Editing a minibinder against yeast Cdc31

The starting design is an 85-residue minibinder with three helices, modelled against cell division control protein 31 (Cdc31) from Saccharomyces cerevisiae. All structures and binding effects described here come from computer prediction, not from experiments.

Target sequence: MSKNRSSLQSGPLNSELLEEQKQEIYEAFSLFDMNNDGFLDYHELKVAMKALGFELPKREILDLIDEYDSEGRHLMKYDDFYIVMGEKILKRDPLDEIKRAFQLFDDDHTGKISIKNLRRVAKELGETLTDEELRAMIEEFDLDGDGEINENEFIAICTDS

Starting design: SEFRFLRMYREGRARFLKEAFREQRRRRERGESNLTEEEEEEETQEQLPRVALRVGLRYRAEVLRRARAQGGESWKERYRRRQRQ

Folding the sequences together gives this model.
């Protein structure tokens, strides 16, 4: 009954996705296809979706598998994964991931990244950056001169070519 | 093409998840797992933000290093110039 969905929709995605995005989808699938048979089970699919930045509840993941499961194997084949992930990639806002990273630095929720936040991050990660380097990371990018980095400044750093 | 920061982050995220998934699987194959599936998921979720923080910190250090090594226009001067155009 539901056998025809994936083969009919991959064509438009091929023209809308960047080659880099197509490669990203392929690599995420391949990383977790442990038996290399072109199918993912629930656990493999969940982590493959996380690798692409998509975290869905178990019920929704199982619903996706059931939607495309023409053979009753409770597996998702690559062609279906490509369609589902391709559509999600085209809808995502690339700034959302940058904004989430900003929130992780700003763990005291002041709306700004302070030298205190950078010291915490460096210490937690075991990075060997000096205090002078951490201060420079603020000073070099602090456009309004207030001694901290706001979200707009952080976005500017992360989107600078 | 997409922003370099996002490529670094997505690559780092995939690498971390691959290693975590393989480690969890290896523990089960050796009979060393004492965590439920839910506890393993929580462990991964607690560590996943560290990827974003590490990439964010390293990317900023790289941008700073490049700006200083070239010895010319500062990053702020270049940014402000581009905003006026």
């Amino acid at each position: 009954m539901s056998k025809n969905r994936s083969s009919l929709q991959s064509g438009p995605l091929n023209s809308e996705l960047l080659e880099e995005q197509k490669q990203e989808i392929y690599e995420a699938f391949s990383l977790f296809d442990m038996n290399n048979d072109g199918f993912l089970d629930y656990h493999e699919l969940k982590v493959a979706m996380k690798a692409l930045g998509f975290e869905l509840p178990k019920r929704e993941i199982l619903d996706l598998i059931d939607e495309y499961d023409s053979e009753g194997r409770h597996l998702m084949k690559y062609d279906d994964f490509y369609i589902v992930m391709g559509e999600k990639i085209l809808k995502r806002d690339p700034l959302d991931e940058i904004k989430r990273a900003f929130q992780l630095f700003d763990d005291d929720h002041t709306g700004k990244i302070s030298i205190k936040n950078l010291r915490r991050v460096a210490k937690e990660l075991g990075e060997t950056l000096t205090d002078e380097e951490l201060r420079a990371m603020i000073e070099e990018f602090d456009l309004d001169g207030d001694g901290e980095i706001n979200e707009n400044e952080f976005i500017a750093i992360c989107t600078d070519s | 093409s997409e922003f370099r920061f996002l490529r670094m982050y997505r690559e780092g995220r995939a690498r971390f998840l691959k290693e975590a998934f393989r480690e969890q699987r290896r523990r089960r194959e050796r009979g060393e797992s004492n965590l439920t599936e839910e506890e393993e998921e929580e462990e991964t979720q607690e560590q996943l933000p560290r990827v974003a923080l590490r990439v964010g910190l390293r990317y900023r250090a790289e941008v700073l290093r490049r700006a200083r090594a070239q010895g010319g226009e500062s990053w702020k001067e270049r940014y402000r110039r581009r905003q006026r155009q």

Binder helix 1 runs from target Ile98 to the hydrophobic patch around Phe32 and Val47, pairing arginines with target glutamates along the way. Helix 2 meets target Lys46 and Lys50, then lays leucines along target Phe105, Val121, Met137 and Phe141. Helix 3 covers target Leu143.

Each variant is made from the best design so far, called the template, and compared with it. Edits always name binder residues.

Q: What does R10H, in helix 1, do?

A: Predicted binding is about the same, and the template stays. Arg10 forms a salt bridge with target Glu97 but sits near the target's positive Arg92. The shorter histidine avoids that repulsion and hydrogen-bonds to target Glu24 and Glu97, which may offset the lost salt bridge.

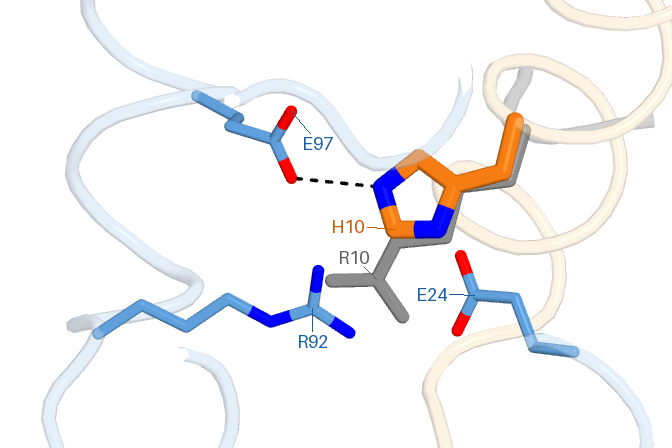
R10H beside target Glu24, Arg92 and Glu97, with the old side chain gray, the new one orange and target residues blue. Each close-up shows one of several predicted models, with close polar atoms joined by dashes; the description keeps to bonds found in a majority of the models.

Q: How does F3Y+Q45R, in the opening loop and helix 2, fare?

A: It scores level with the template and is set aside. Phe3 rests on target Thr159, and tyrosine reaches target Pro94 as well. Gln45 only grazes target Lys50 and Glu55, while arginine finds no lasting partner.

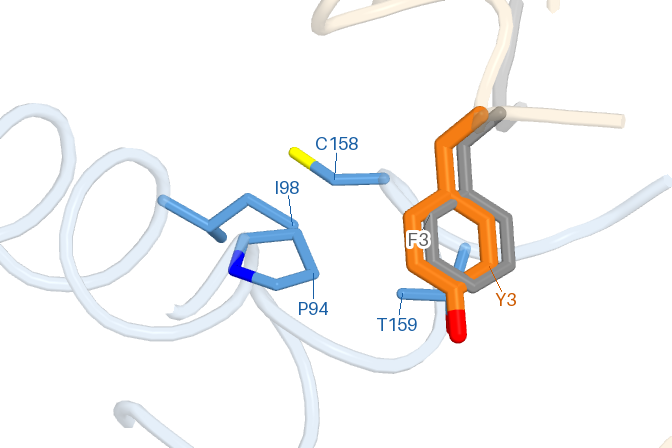
F3Y with target Pro94, Ile98, Cys158 and Thr159.

Q: What follows from F21V+R80L, in helices 1 and 3?

A: Computed binding goes down, so the template stays. The Phe21 ring spans target Phe32, Met34, Glu44 and Val47, whereas the small valine reaches only Val47. Leu80 gives up the hydrogen bond from Arg80 to the backbone of target Leu143. Uncovering the hydrophobic patch is a plausible cause, but either edit could contribute.

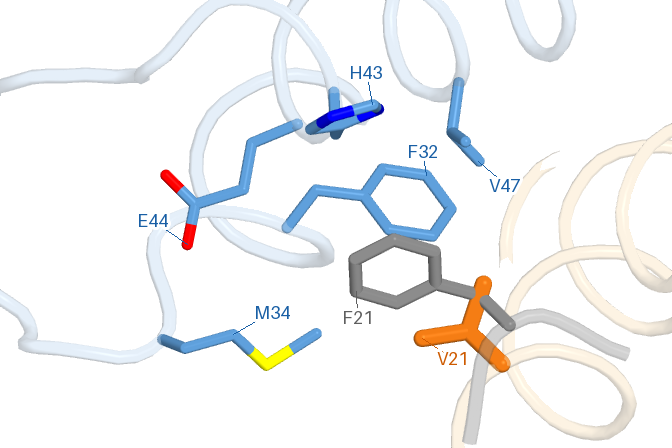
F21V with target Phe32, Met34, Glu44 and Val47.

Q: What about L17Y+L64Y, in helices 1 and 2?

A: Predicted binding is weaker, and neither edit is kept. Tyr17 touches target Val47, Lys50 and Ala51, as leucine does. Leu64 nestles against target Ala136, Glu140 and Phe141, but Tyr64 merely brushes Glu140. A larger ring with a polar tip may fit poorly there, though this pair cannot separate the two positions.

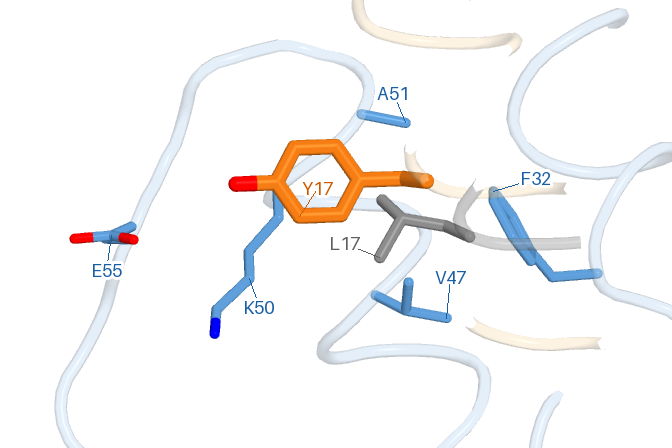
L17Y with target Val47, Lys50 and Ala51.

Q: How does R7Y, in helix 1, compare?

A: It scores far below the template and is dropped. Arg7 lies against target Glu20 and forms a salt bridge with it, while the neutral tyrosine holds no stable contact. Distant contacts also go, including binder Arg25 with target Met34 and binder Pro49 with target Leu104. This suggests that the edit disturbs how the whole binder is seated.

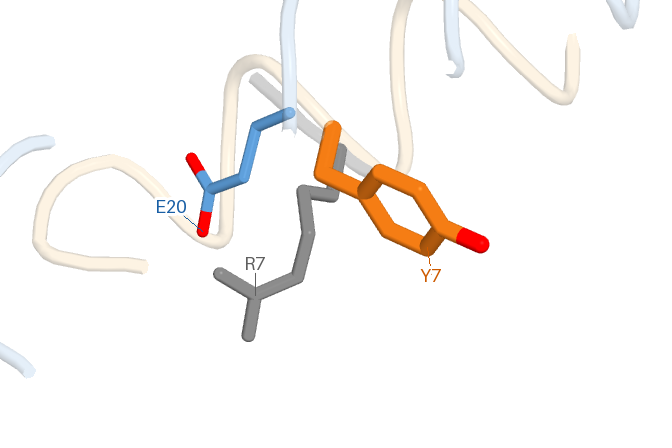
R7Y with target Glu20.

Q: What happens with R13K+Q45N+L53M, across helices 1 and 2?

A: Computed binding hardly moves, and the template stays. Lys13 keeps the salt bridge to target Glu97 but lacks arginine's hydrogen bonds to the backbone of target Lys50 and Ala51. Asn45 turns a glancing contact with target Lys50 into a hydrogen bond. Met53 retains leucine's contacts with target Leu104 and Val121 but loses Phe105, which binder Leu57 picks up. The gains and losses may cancel.

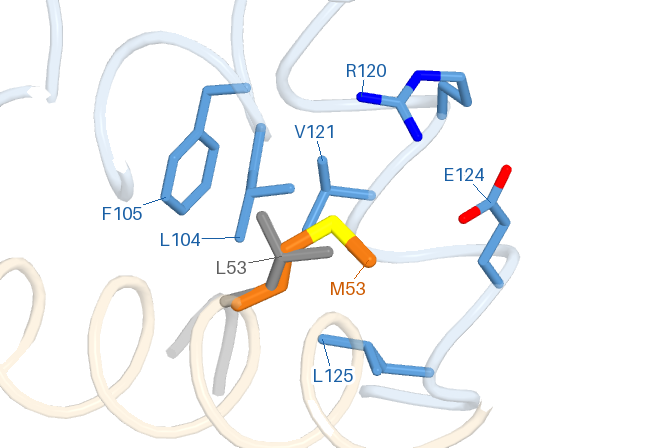
L53M with target Leu104, Phe105 and Val121.

Q: What does F3Y+E41D, in the opening loop and helix 2, do?

A: Predicted binding is slightly stronger, and this variant becomes the template. Tyr3 again adds target Pro94 to its Thr159 contact. Asp41 keeps glutamate's salt bridges to target Lys46 and Lys50 on a shorter side chain, and nearby binder Glu37 shifts from target His43 to Tyr42 and Lys46. F3Y brings no gain alongside Q45R, so E41D may matter, but neither edit is tested alone.

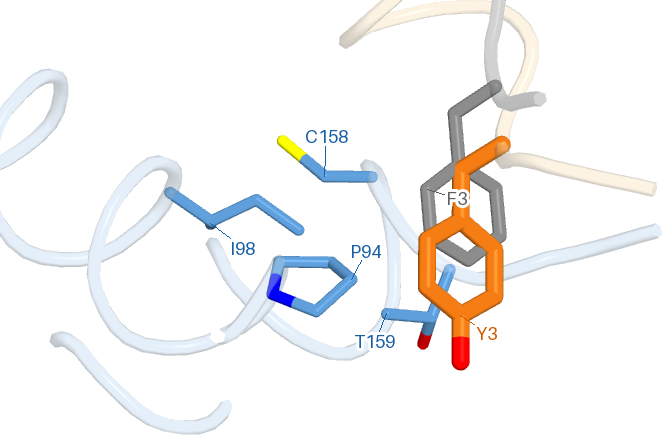
F3Y with target Pro94, Ile98, Cys158 and Thr159.

Q: How does Q47D+R50K, in helix 2, fare?

A: Computed binding goes down slightly, so both edits are left behind. In the template, Arg50 leans on target Leu125 and forms a salt bridge with target Glu127. Lys50 stays on Leu125 but trades the bridge for contact with target Glu124, including a backbone hydrogen bond. Asp47 loses glutamine's faint touch on Leu125. The missing charge pair could explain the small cost.

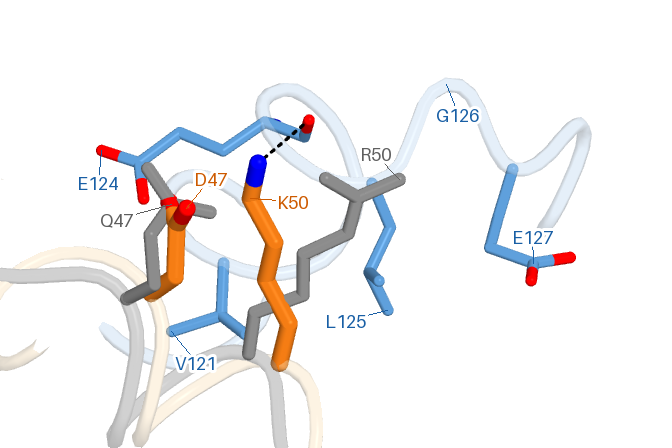
Q47D+R50K with target Glu124, Leu125 and Glu127.

Q: What about P49E, in helix 2?

A: It scores slightly above the template and replaces it. Pro49 touches target Leu104, Val121 and Leu125, while glutamate touches only Leu104, so local contacts do not explain the gain. Glutamate can donate the helical backbone hydrogen bond that proline cannot, which may let the binder settle differently. Contacts do shift elsewhere, with binder Phe5 meeting target Ile98 and binder Tyr3 leaving target Pro94.

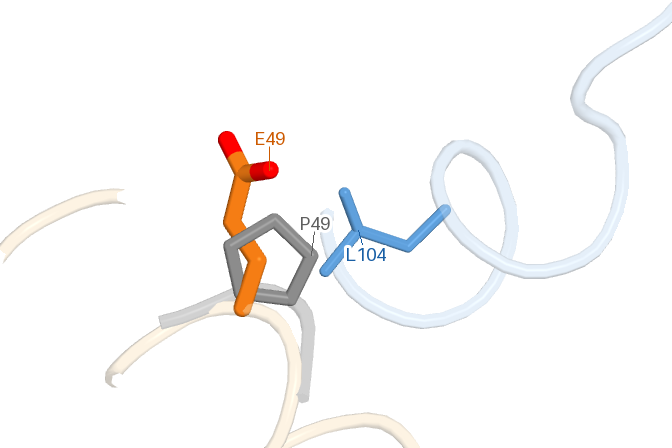
P49E with target Leu104, the old binder overlaid on the new pose.

Q: What follows from L53P+R65M, both in helix 2?

A: Predicted binding is essentially unchanged, and the template stays. Proline covers target Leu104, Phe105 and Val121 as Leu53 does, while Met65 loses the salt bridge from Arg65 to target Glu133. Proline usually strains a helix, but its hydrophobic ring may be enough to serve this patch.

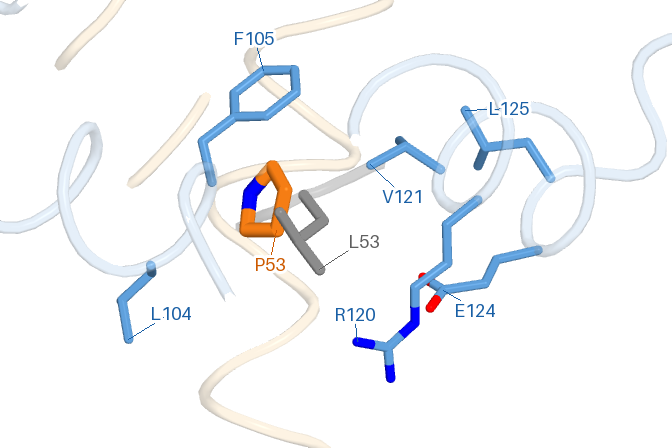
L53P with target Leu104, Phe105 and Val121.

Q: How does F5I+Y79I, in helices 1 and 3, compare?

A: It scores about even with the template and is not kept. Like Phe5, Ile5 sits against target Ile98 and Cys158. Ile79 keeps tyrosine's contact with target Leu143 but no longer reaches Ala156. Hydrophobic character seems to matter more than an aromatic ring at these sites.

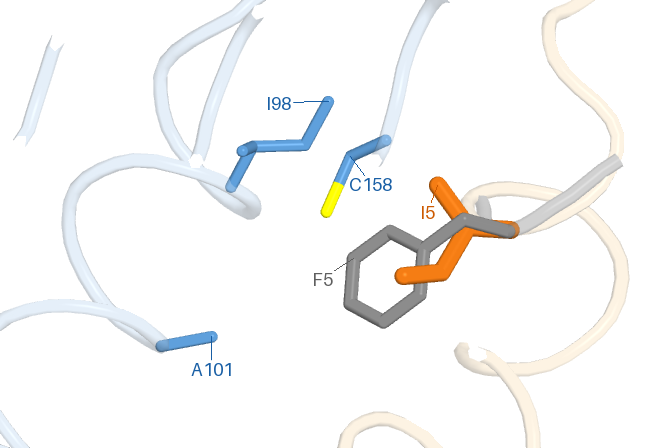
F5I with target Ile98, Ala101 and Cys158.

Q: What does Y59F, in helix 2, do?

A: Computed binding holds steady, and the template stays. Removing the hydroxyl removes hydrogen bonds to the backbone of target Ile157 and Asp160. The ring leaves target Cys158 but remains on Ile157, so those hydrogen bonds appear to add little.

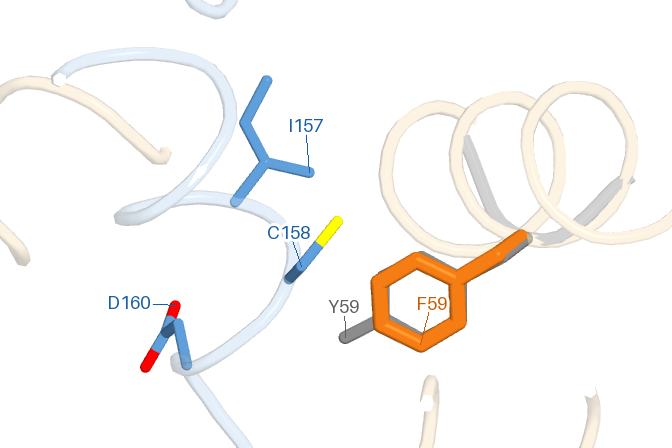
Y59F with target Ile157, Cys158 and Asp160.

Q: What happens with E2K+R60W+A61R, in the opening loop and helix 2?

A: Computed binding goes up, and all three edits enter the template. Arg60 lies against target Met137 and Ile157 and hydrogen-bonds to the Met137 backbone. Trp60 keeps all of this and extends into a hydrophobic pocket lined by target Phe105, Ile113, Leu118, Phe141, Ile149 and Phe154, which should suit a broad ring better than a charge.

Where Ala61 scarcely reaches target Met137, Arg61 lies along it and Leu129 and forms salt bridges with target Glu127 and Glu133. E2K removes a negative charge near target Glu20, and the lysine rests on target Thr159. Filling the pocket is the most striking change, but any of the three edits may contribute.

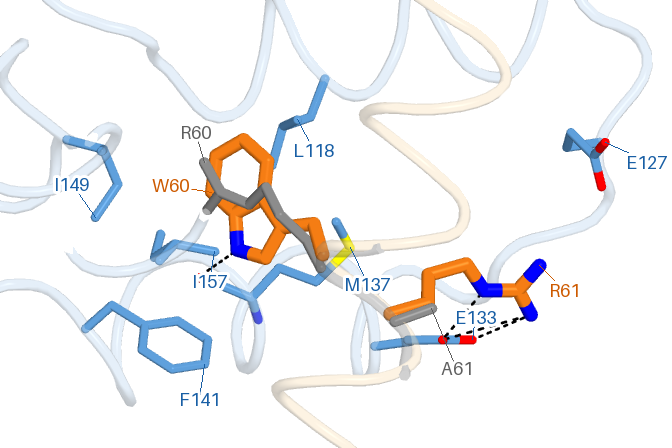
R60W+A61R with target Leu118, Glu127, Glu133, Met137, Phe141, Ile149 and Ile157.

Q: How does A14L+S74T, in helix 1 and the loop before helix 3, fare?

A: It scores on a par with the template, which stays. Ala14 skims target Leu31 and Phe32, while the larger leucine sits against target Glu27, Leu31 and Ala51. Neither serine nor threonine at binder position 74 holds a target contact. The added packing brings no evident benefit.

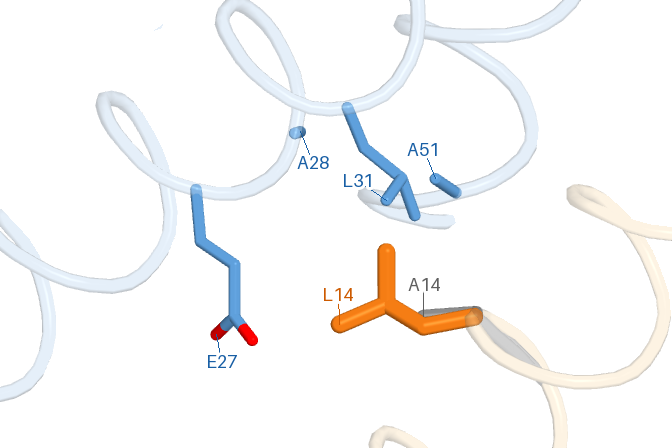
A14L with target Glu27, Ala28, Leu31 and Ala51.

Q: What about R80Y, in helix 3?

A: Predicted binding is much the same, so the edit is not carried forward. Arg80 hydrogen-bonds to the backbone of target Leu143, and tyrosine lies against that residue instead, apparently an even trade.

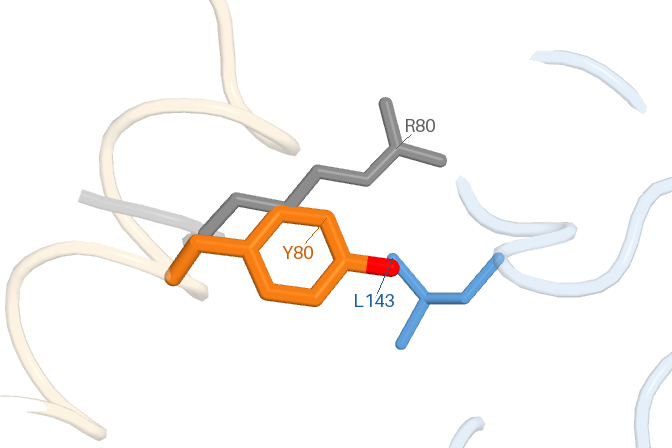
R80Y with target Leu143.

The best design overall carries E2K+F3Y+E41D+P49E+R60W+A61R. Its predicted binding is far stronger than that of the starting design, and its interface is modelled with confidence.

Final design: SKYRFLRMYREGRARFLKEAFREQRRRRERGESNLTEEEEDEETQEQLERVALRVGLRYWREVLRRARAQGGESWKERYRRRQRQ

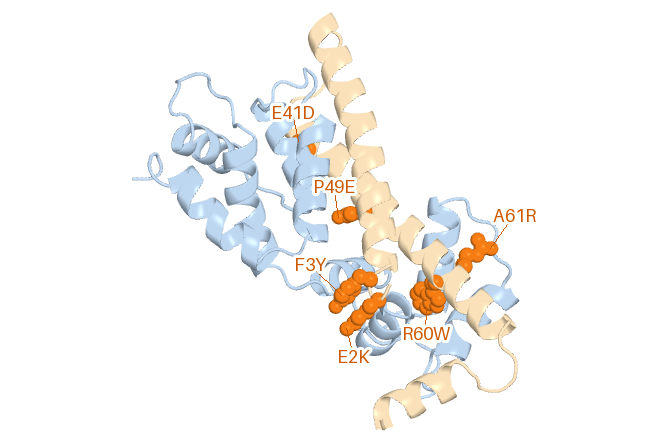
The final complex, with the target pale blue, the binder pale orange and side chains that differ from the start as orange spheres.

Against this target, the predictions favor hydrophobic anchors bordered by matching charges. The clearest gain combines binder Trp60 in the pocket around target Phe105 and Phe141, binder Arg61 beside target Glu127 and Glu133, and binder Lys2, without showing the share of each. The favored binder also keeps the large Phe21 ring over target Phe32 and Val47, and leucines at positions 17 and 64. Binder positions 5, 53, 59 and 79 tolerate the other hydrophobic side chains tried.

Among the binder's polar positions, the predictions favor an acid at 41 facing target Lys46 and Lys50 and, slightly, glutamate over proline at 49. They also favor keeping Arg7, although it has no steady contact in the final model. The edit most clearly to avoid is R7Y, followed by the pairs F21V+R80L and L17Y+L64Y and, more mildly, Q47D+R50K. Each gives up a salt bridge or a close hydrophobic fit, and each weakens predicted binding.